Scientist: The target is a peptidoglycan endopeptidase from an unclassified Streptomyces.

Target sequence: MGLPENDPSESDPPMKKDPKKEAPKSRAKPVVAFARAQLGKPYVWGGTGPRGYDCSGLVMRAWEKAGVQLPRTTWGQVKAGRATTRGKLVPGDLIISNNGGHVQLYIGDGKVIHAPGKGRTVTTAPLPDPSGVDSYRHITP

Starting minibinder sequence: QEEYERERARLEENYEEAKAIRQRMEGGNRRRNRRRLRRFLERLYRRAPDPAAREAIARAMRSFARGAPITFRIFEALADFFFERADRLERRAQ

Predicted structure:
Amino acid sequence: MGLPENDPSESDPPMKKDPKKEAPKSRAKPVVAFARAQLGKPYVWGGTGPRGYDCSGLVMRAWEKAGVQLPRTTWGQVKAGRATTRGKLVPGDLIISNNGGHVQLYIGDGKVIHAPGKGRTVTTAPLPDPSGVDSYRHITP
Amino acid sequence: QEEYERERARLEENYEEAKAIRQRMEGGNRRRNRRRLRRFLERLYRRAPDPAAREAIARAMRSFARGAPITFRIFEALADFFFERADRLERRAQ
């Protein structure tokens, strides 16, 4: 145990395995954190918070936390960012469904957060049935 | 607060009417549905409460007159109009 617990020869390996090959975790951490903080708030048509949200308003406000301004409606959000696939979803990605009538935010582990509709609250849910999905969108900060 | 909720309800009703027209235009009689959309846009324009509302509606009407794919540009302009005003109402209520 000569020197401090920090052996110079071992404690200074170059970080050659840069996470470049696998930039894995979504840079959408503040996006997902914001959405989780909205759980339980009511669905309100036209709502963009803080008291209640509609589906596209929730997603729009969440992405503002990462400095991205999304279109206000699902009709614009269906074209936002870049197309991706169900198998490549990362937290922060959008799922547009019901012929452009709904949007959900992917939060990882096969789950989404969304404002589902009148009489309901912001809630988590499993990924929707693929047959009802119009588009999967990858958003970058 | 009551005026805020009435105005929001009116915006929602107009949006739902626009949605219904859009949905009908994806099936059914195209000529009748285009006339229905034209009359709806003219009504919105005539009743626009301020110059900004009138200009937003006029943008949708210009897209309609150009014969652009109606389901995208006209309804995008209308959606922008309805939801921007809903957002403004929400900001006032805070």

All structures and binding effects discussed here are computed predictions, not laboratory measurements.

What happens in the first round, with F72I+F75A in the binder?

Colleague: The design is predicted to bind more weakly. Binder Phe75, in helix 4, lies against target Trp75, while binder Phe72 has no lasting contact. After the change, the binder cannot be placed reliably. Removing a ring beside the tryptophan is a plausible cause, though the replacements are not separated. The starting design remains the template, the best so far, on which each round builds.

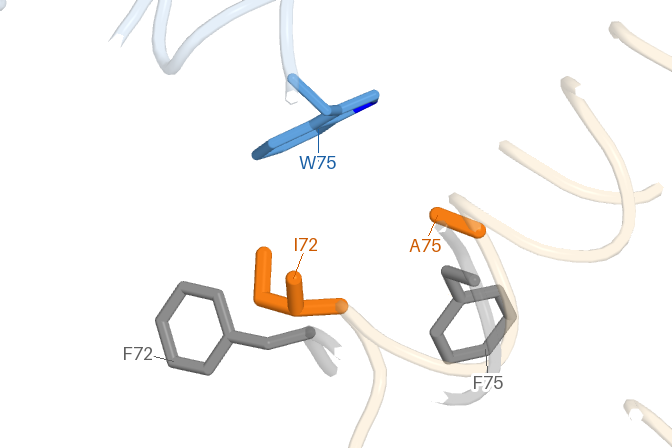
F72I+F75A near target Trp75, with old side chains in gray, new ones in orange and target residues in blue. Throughout, dashed lines are the polar contacts of just the one model drawn; the text counts only contacts that most of the models share.

Scientist: How about E76D+E90R, both in helix 4?

Colleague: Predicted binding is about the same. Binder Asp76, shorter than glutamate, loses the salt bridge to target Lys79, while binder Arg90 gains a hydrogen bond to the target's Gly46 backbone. Elsewhere, binder Gln23 gains a backbone hydrogen bond and Arg8 loses one. These changes may cancel out, and the template stays.

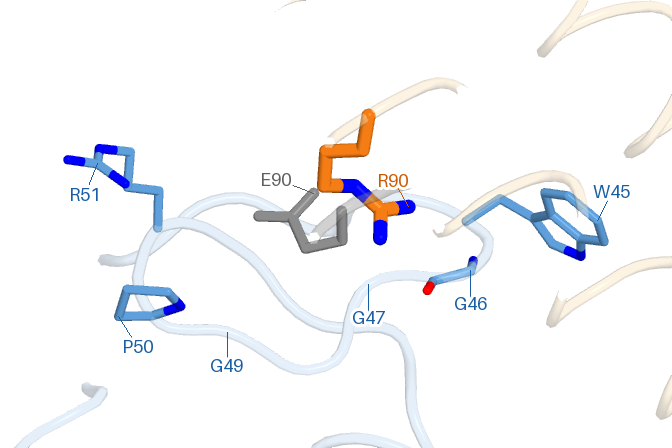
E90R beside the target stretch from Trp45 to Arg51.

Scientist: And Q23A, in helix 1?

Colleague: It performs on a par with the template in silico. Neither glutamine nor alanine holds a consistent target contact here, so this side chain seems dispensable at this stage. Binder Tyr15 slips off target Trp75 at no evident cost. The replacement is not kept.

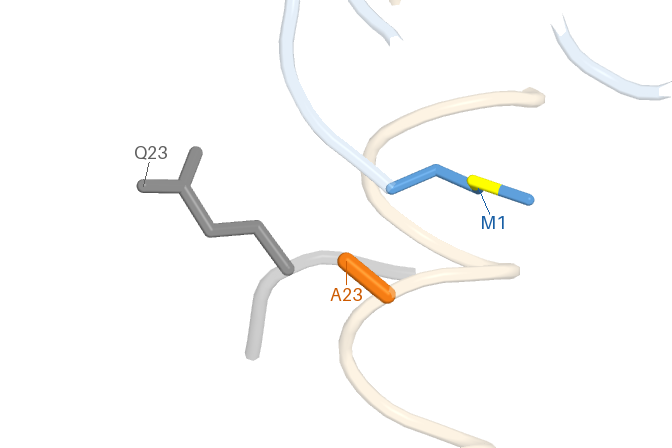
Q23A, shown with target Met1.

Scientist: What does E12M+E26M do to helix 1?

Colleague: It leaves the predicted stability of the complex essentially unchanged. Binder Glu12 rests against target Trp45 and forms a salt bridge with target Lys118. Methionine gives up the charge but preserves the tryptophan contact, suggesting that a slender, flexible chain can suffice. Binder position 26 only grazes target Asn99 either way. The template stands.

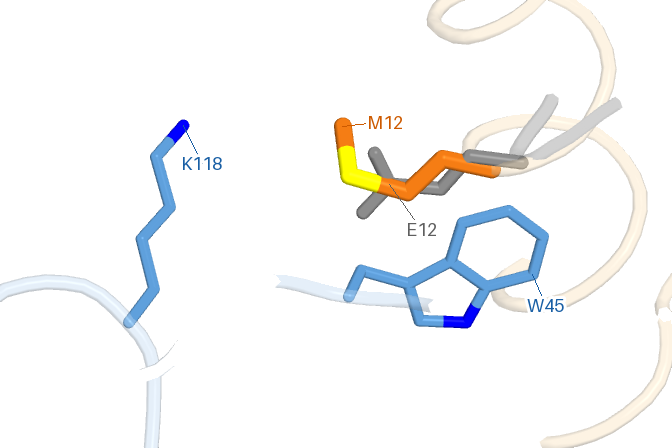
E12M with target Trp45 and Lys118.

Scientist: What comes of E12D+E76R?

Colleague: That pair is predicted to destabilize the complex. No dependable binding arrangement emerges. Aspartate at binder position 12 may be too short to reach target Lys118, and arginine at 76 puts a positive charge where the binder paired with target Lys79. Either could matter, and both are dropped.

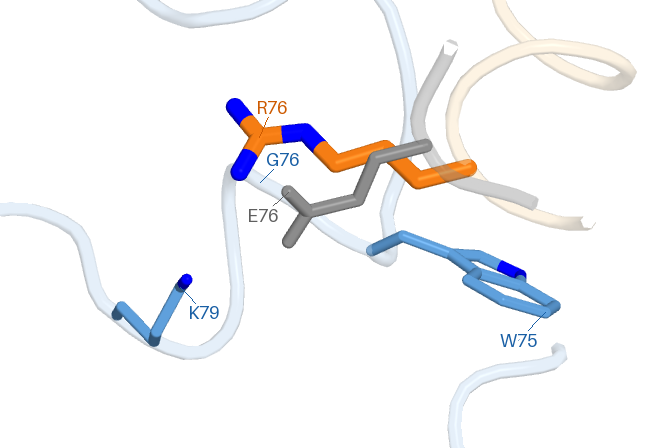
E76R near target Trp75, Gly76 and Lys79.

Scientist: Next is R8Y+K19E, in helix 1.

Colleague: This design is predicted to bind more tightly. Binder Tyr8 retains arginine's hydrogen bond to the backbone of target Trp45 and also nestles against that residue. Binder Glu19 touches target Trp75, as lysine did, and adds a hydrogen bond, for which a carboxylate is a suitable acceptor. Binder Glu26 also settles against target Asn99. The credit cannot be divided, and both replacements enter the template.

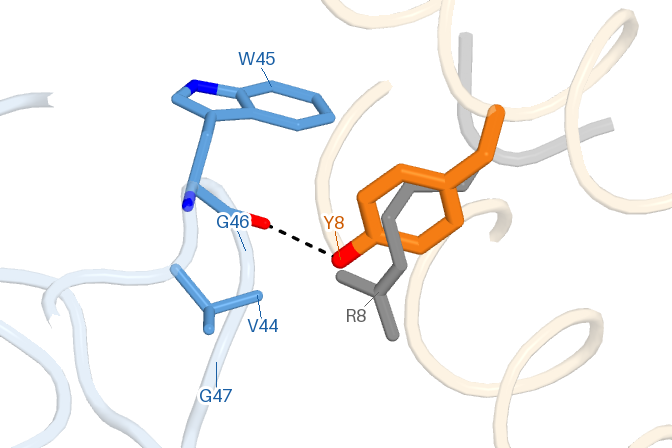
R8Y alongside target Val44, Trp45, Gly46 and Gly47.

Scientist: From there, what about E12F+E90D?

Colleague: It underperforms by a wide margin in silico, with no trustworthy placement of the binder. Phenylalanine at 12 cannot form the salt bridge to target Lys118, but neither could the tolerated methionine, so its rigid bulk beside target Trp45 is a likelier problem. Binder Glu90 only skims target Gly46, although its shortening may contribute. Neither is retained.

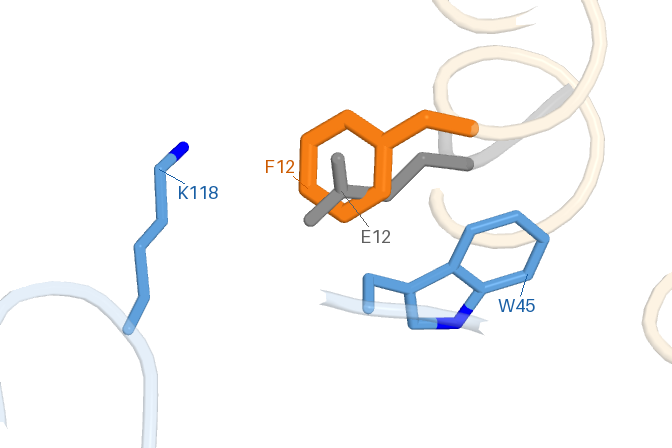
E12F with target Trp45 and Lys118.

Scientist: How does R22K+Q23M fare?

Colleague: It is predicted to bind much more weakly. In this template, binder Arg22 lies against target Trp75 and hydrogen-bonds to the target's Asn99 backbone. Binder Gln23 now hydrogen-bonds to target Asn99 and the Asn98 backbone. Lysine lacks arginine's broad, flat donor group, and methionine lacks glutamine's amide, which may explain why the variant finds no clear position. The template is unchanged.

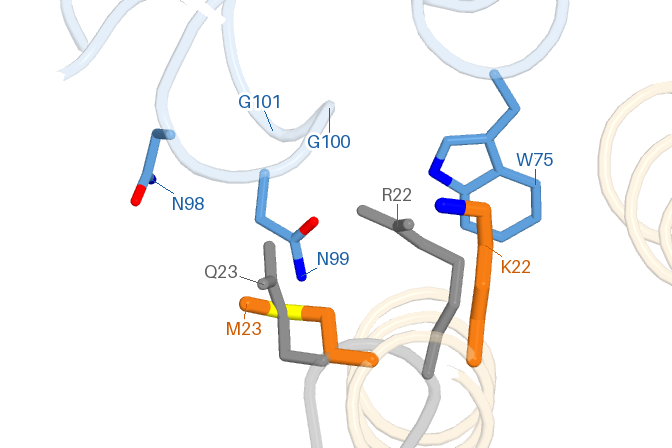
R22K+Q23M near target Trp75 and the stretch from Asn98 to Gly101.

Scientist: And Y15F+A86I, one in helix 1 and one in helix 4?

Colleague: The computed result is roughly a tie. Binder Tyr15 touches both target tryptophans, Trp45 and Trp75, whereas phenylalanine holds only Trp45. Binder Ala86 touches target Trp45, but isoleucine just brushes Gly46. Binder Glu19 leaves target Trp75 while Glu76 reaches it, and hydrogen bonds around target Asn98 and Asn99 rearrange. The tyrosine hydroxyl looks optional, but the pair is not adopted.

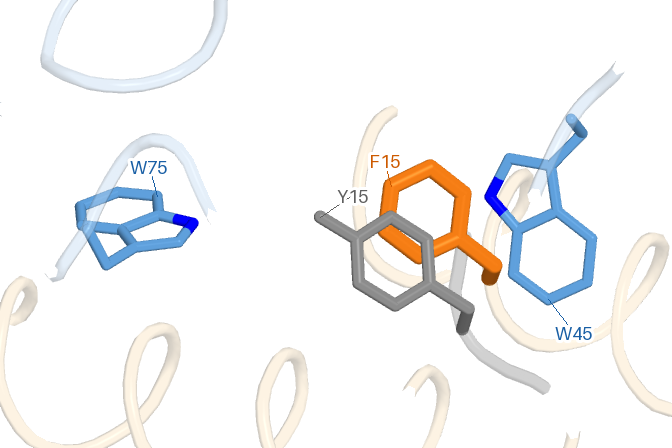
Y15F with target Trp45 and Trp75.

Scientist: What is the result for E12R+F83Y?

Colleague: It is predicted to destabilize the complex severely, and the binder's location becomes uncertain. Binder Arg12 would face a like charge in target Lys118. Binder Phe83, in helix 4, fits among target Trp45, Gly46, Arg72 and Thr73, where an added hydroxyl might lack room or a partner. Either could be responsible, and both are discarded.

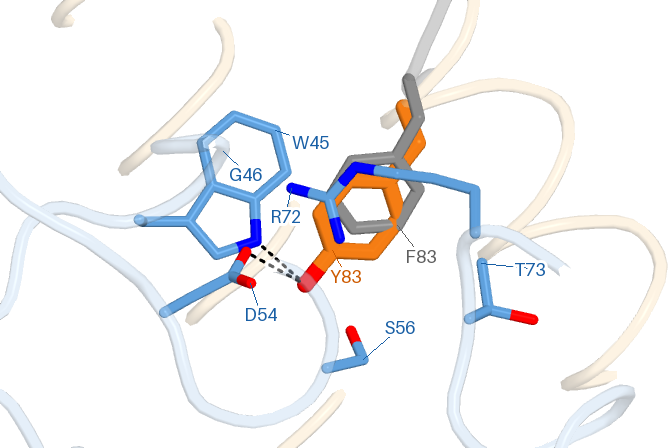
F83Y among target Trp45, Gly46, Asp54, Ser56, Arg72 and Thr73.

Scientist: What about L11M+Q23L, in helix 1?

Colleague: Binding is predicted to be far weaker, and no convincing complex appears. Binder Leu11 normally leans on target Trp45, and methionine changes the shape of that surface. Leucine at 23 cannot make glutamine's hydrogen bonds to target Asn98 and Asn99. Alanine was tolerated before those bonds were present, so position 23 may matter only in some backgrounds. The template holds.

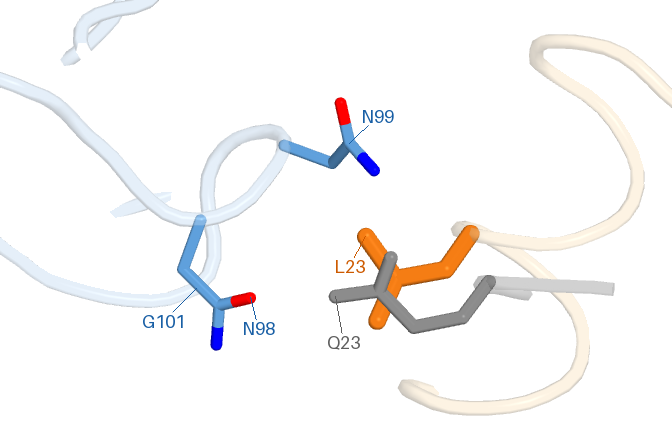
Q23L near target Asn98, Asn99 and Gly101.

Scientist: And A86L by itself?

Colleague: It strongly outperforms the template in silico. Where alanine touched only target Trp45, binder Leu86 covers both Trp45 and Gly46, probably filling space over the loop. Isoleucine, tried alongside Y15F, brought no gain, so shape seems important: it branches closer to the backbone than leucine does.

Binder Arg22 and Glu26 gain hydrogen bonds to target Asn98 and Asn99, and binder Glu76 meets target Trp75 as Tyr15 and Glu19 leave it. Those shifts also accompanied the isoleucine, which points to the leucine's own fit as the advantage. A86L joins the template.

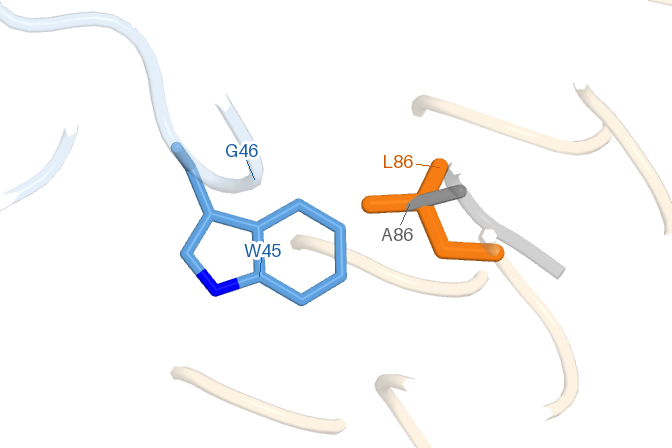
A86L with target Trp45 and Gly46.

Scientist: What does Y15L do?

Colleague: The design is predicted to bind far more weakly. Binder Tyr15 sits against target Trp45, and with leucine there the binder has no well-defined position. Since phenylalanine was tolerated in an earlier pair, the site appears to need a flat aromatic ring, beyond simple hydrophobicity. Tyrosine stays.

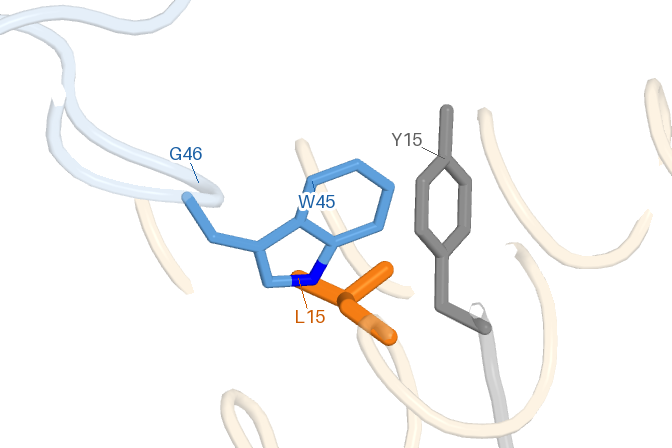
Y15L beside target Trp45 and Gly46.

Scientist: How about E26D?

Colleague: Predicted binding hardly moves. Binder Asp26 preserves the hydrogen bond to target Asn99 but loses glutamate's close packing there, which apparently contributes little. The template keeps its glutamate.

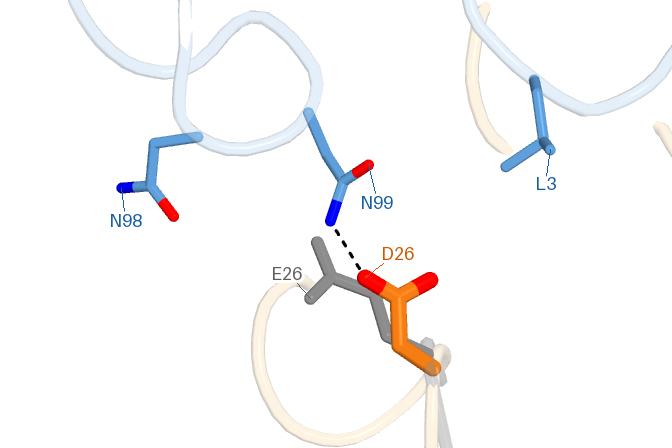
E26D with target Leu3, Asn98 and Asn99.

Scientist: Then Y8D+E26R?

Colleague: This pair underperforms heavily in silico. Binder Asp8 still touches target Trp45 but loses the hydrogen bond to its backbone. Binder Arg26 keeps both the hydrogen bond and the packing with target Asn99. Contacts also reshuffle around target Trp75 and Asn98. Losing tyrosine's ring and reach is the more obvious explanation, though it is not isolated. Neither replacement is carried forward.

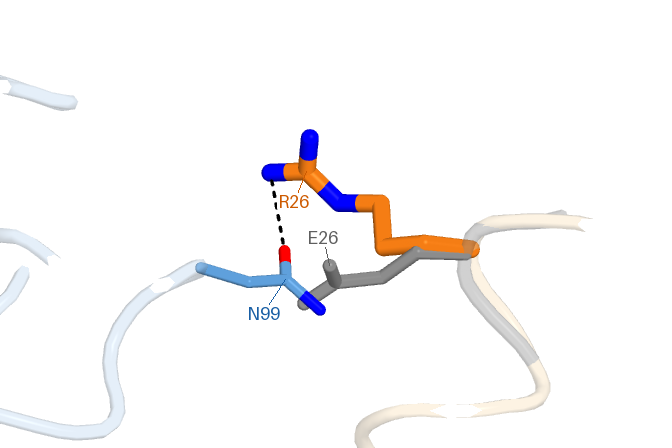
E26R near target Asn99, with the old binder overlaid on the new pose.

Scientist: What happens with F83E?

Colleague: It is predicted to destabilize the complex greatly, leaving no credible binding mode. The binder loses the ring that fits among target Trp45, Gly46, Arg72 and Thr73. A possible charge pairing with Arg72 evidently does not compensate, perhaps because partly burying a carboxylate is costly. With the earlier tyrosine variant, this suggests a site suited to a plain nonpolar ring. Phe83 remains.

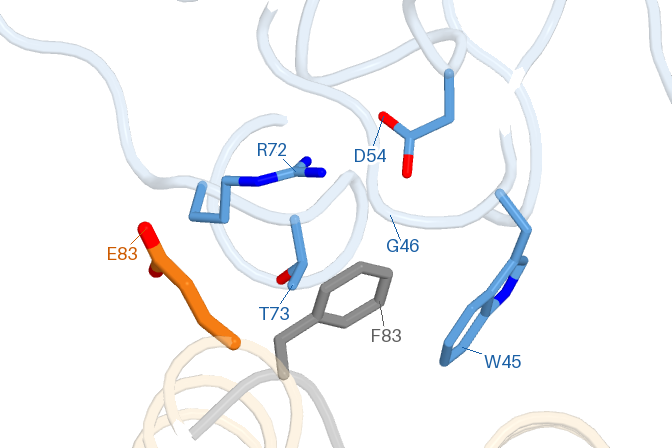
F83E among target Trp45, Gly46, Asp54, Arg72 and Thr73.

Scientist: And E26Q+E76D?

Colleague: It is predicted to bind more tightly. Binder Gln26 loses the hydrogen bond to target Asn99 and is left only brushing it. Binder Asp76 leaves target Trp75 but, unlike in the second round, maintains the salt bridge to Lys79.

Meanwhile, binder Tyr15 and Glu19 return to target Trp75 as Phe72 leaves it, and binder Gln23 takes over from Arg22 at the target's Asn98 backbone. Much the same shifts accompanied Y8D+E26R, so the contacts do not clearly explain the gain. Both replacements go into the template.

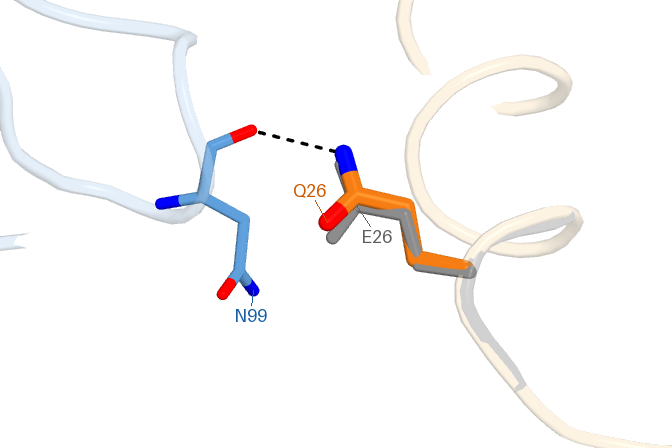
E26Q near target Asn99, with the old binder superimposed on the new pose.

Scientist: What about Y8R+E12D?

Colleague: Much weaker binding is predicted. Binder Arg8 keeps the hydrogen bond to target Trp45's backbone but loses tyrosine's packing. Binder Asp12 still touches Trp45 but no longer pairs with target Lys118. The binder shifts, and its Tyr15 and Glu19 lose their hold on target Trp75, while Phe72 and Asp76 move against it. Weakening two neighboring supports may be what lets it slide. The template is retained.

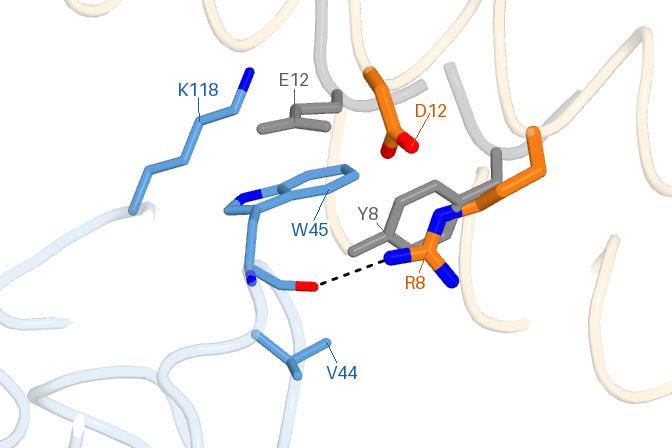
Y8R+E12D near target Val44, Trp45 and Lys118.

Scientist: And L11Q+D76N?

Colleague: It underperforms markedly in silico. Binder Gln11 still meets target Trp45, but with a more polar surface than leucine offers. Neutral binder Asn76 loses the salt bridge to target Lys79 and only skims Trp75 and Gly76. That bridge disappeared without a net penalty in the second round, so its loss may not be the whole explanation. Both replacements are rejected.

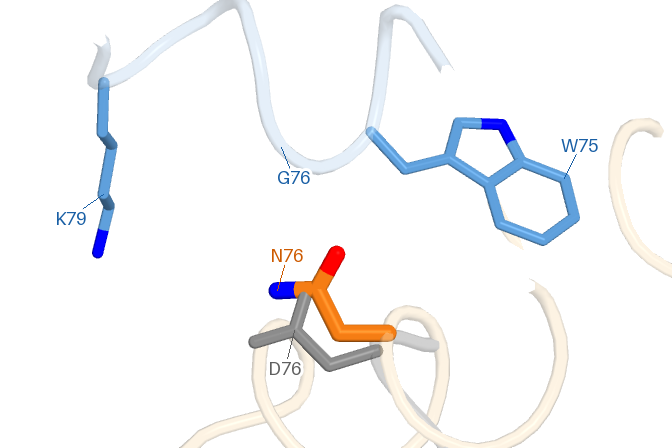
D76N near target Trp75, Gly76 and Lys79.

Scientist: Which design is best overall?

Colleague: The one carrying R8Y+K19E+E26Q+E76D+A86L. It far outperforms the starting design in silico, and its interface is predicted with confidence.

Final sequence: QEEYEREYARLEENYEEAEAIRQRMQGGNRRRNRRRLRRFLERLYRRAPDPAAREAIARAMRSFARGAPITFRIFDALADFFFERLDRLERRAQ

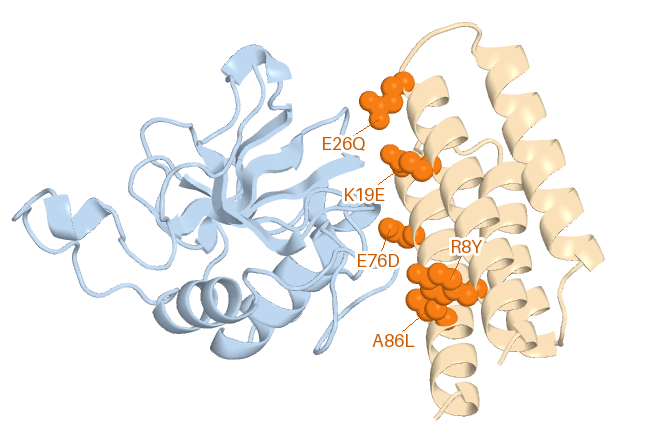
The final complex, with the target in pale blue, the binder in pale orange and side chains that differ from the start as orange spheres.

Scientist: So what does this target want from a binder?

Colleague: The predictions favor covering its two tryptophans with helices 1 and 4. Around target Trp45 and Gly46, that means binder Tyr8 for packing and a backbone hydrogen bond, Leu11, an aromatic ring at 15, Phe83 and Leu86. The single replacements make the case clearest at 15, 83 and 86. Target Trp75 is met by binder Tyr15, Arg22, Phe75, Ala79 and Phe82, with a hydrogen bond from Glu19.

Around that core, the predictions favor polar partners: binder Glu12 and Glu16 for target Lys118, an acid at binder position 76 for target Lys79, and binder Arg22 and Gln23 for the target loop from Asn98 to Gly100. Binder position 26 is fairly permissive, and methionine can serve at 12.

They argue against removing the binder's ring at 15 or putting an acid at 83. Less certainly, because these changes came in pairs, they disfavor losing the rings at 8 or 75, replacing Leu11 or Arg22, putting a short or bulky residue at 12, making 23 hydrophobic once it engages the loop, and setting positive charges opposite the target's lysines.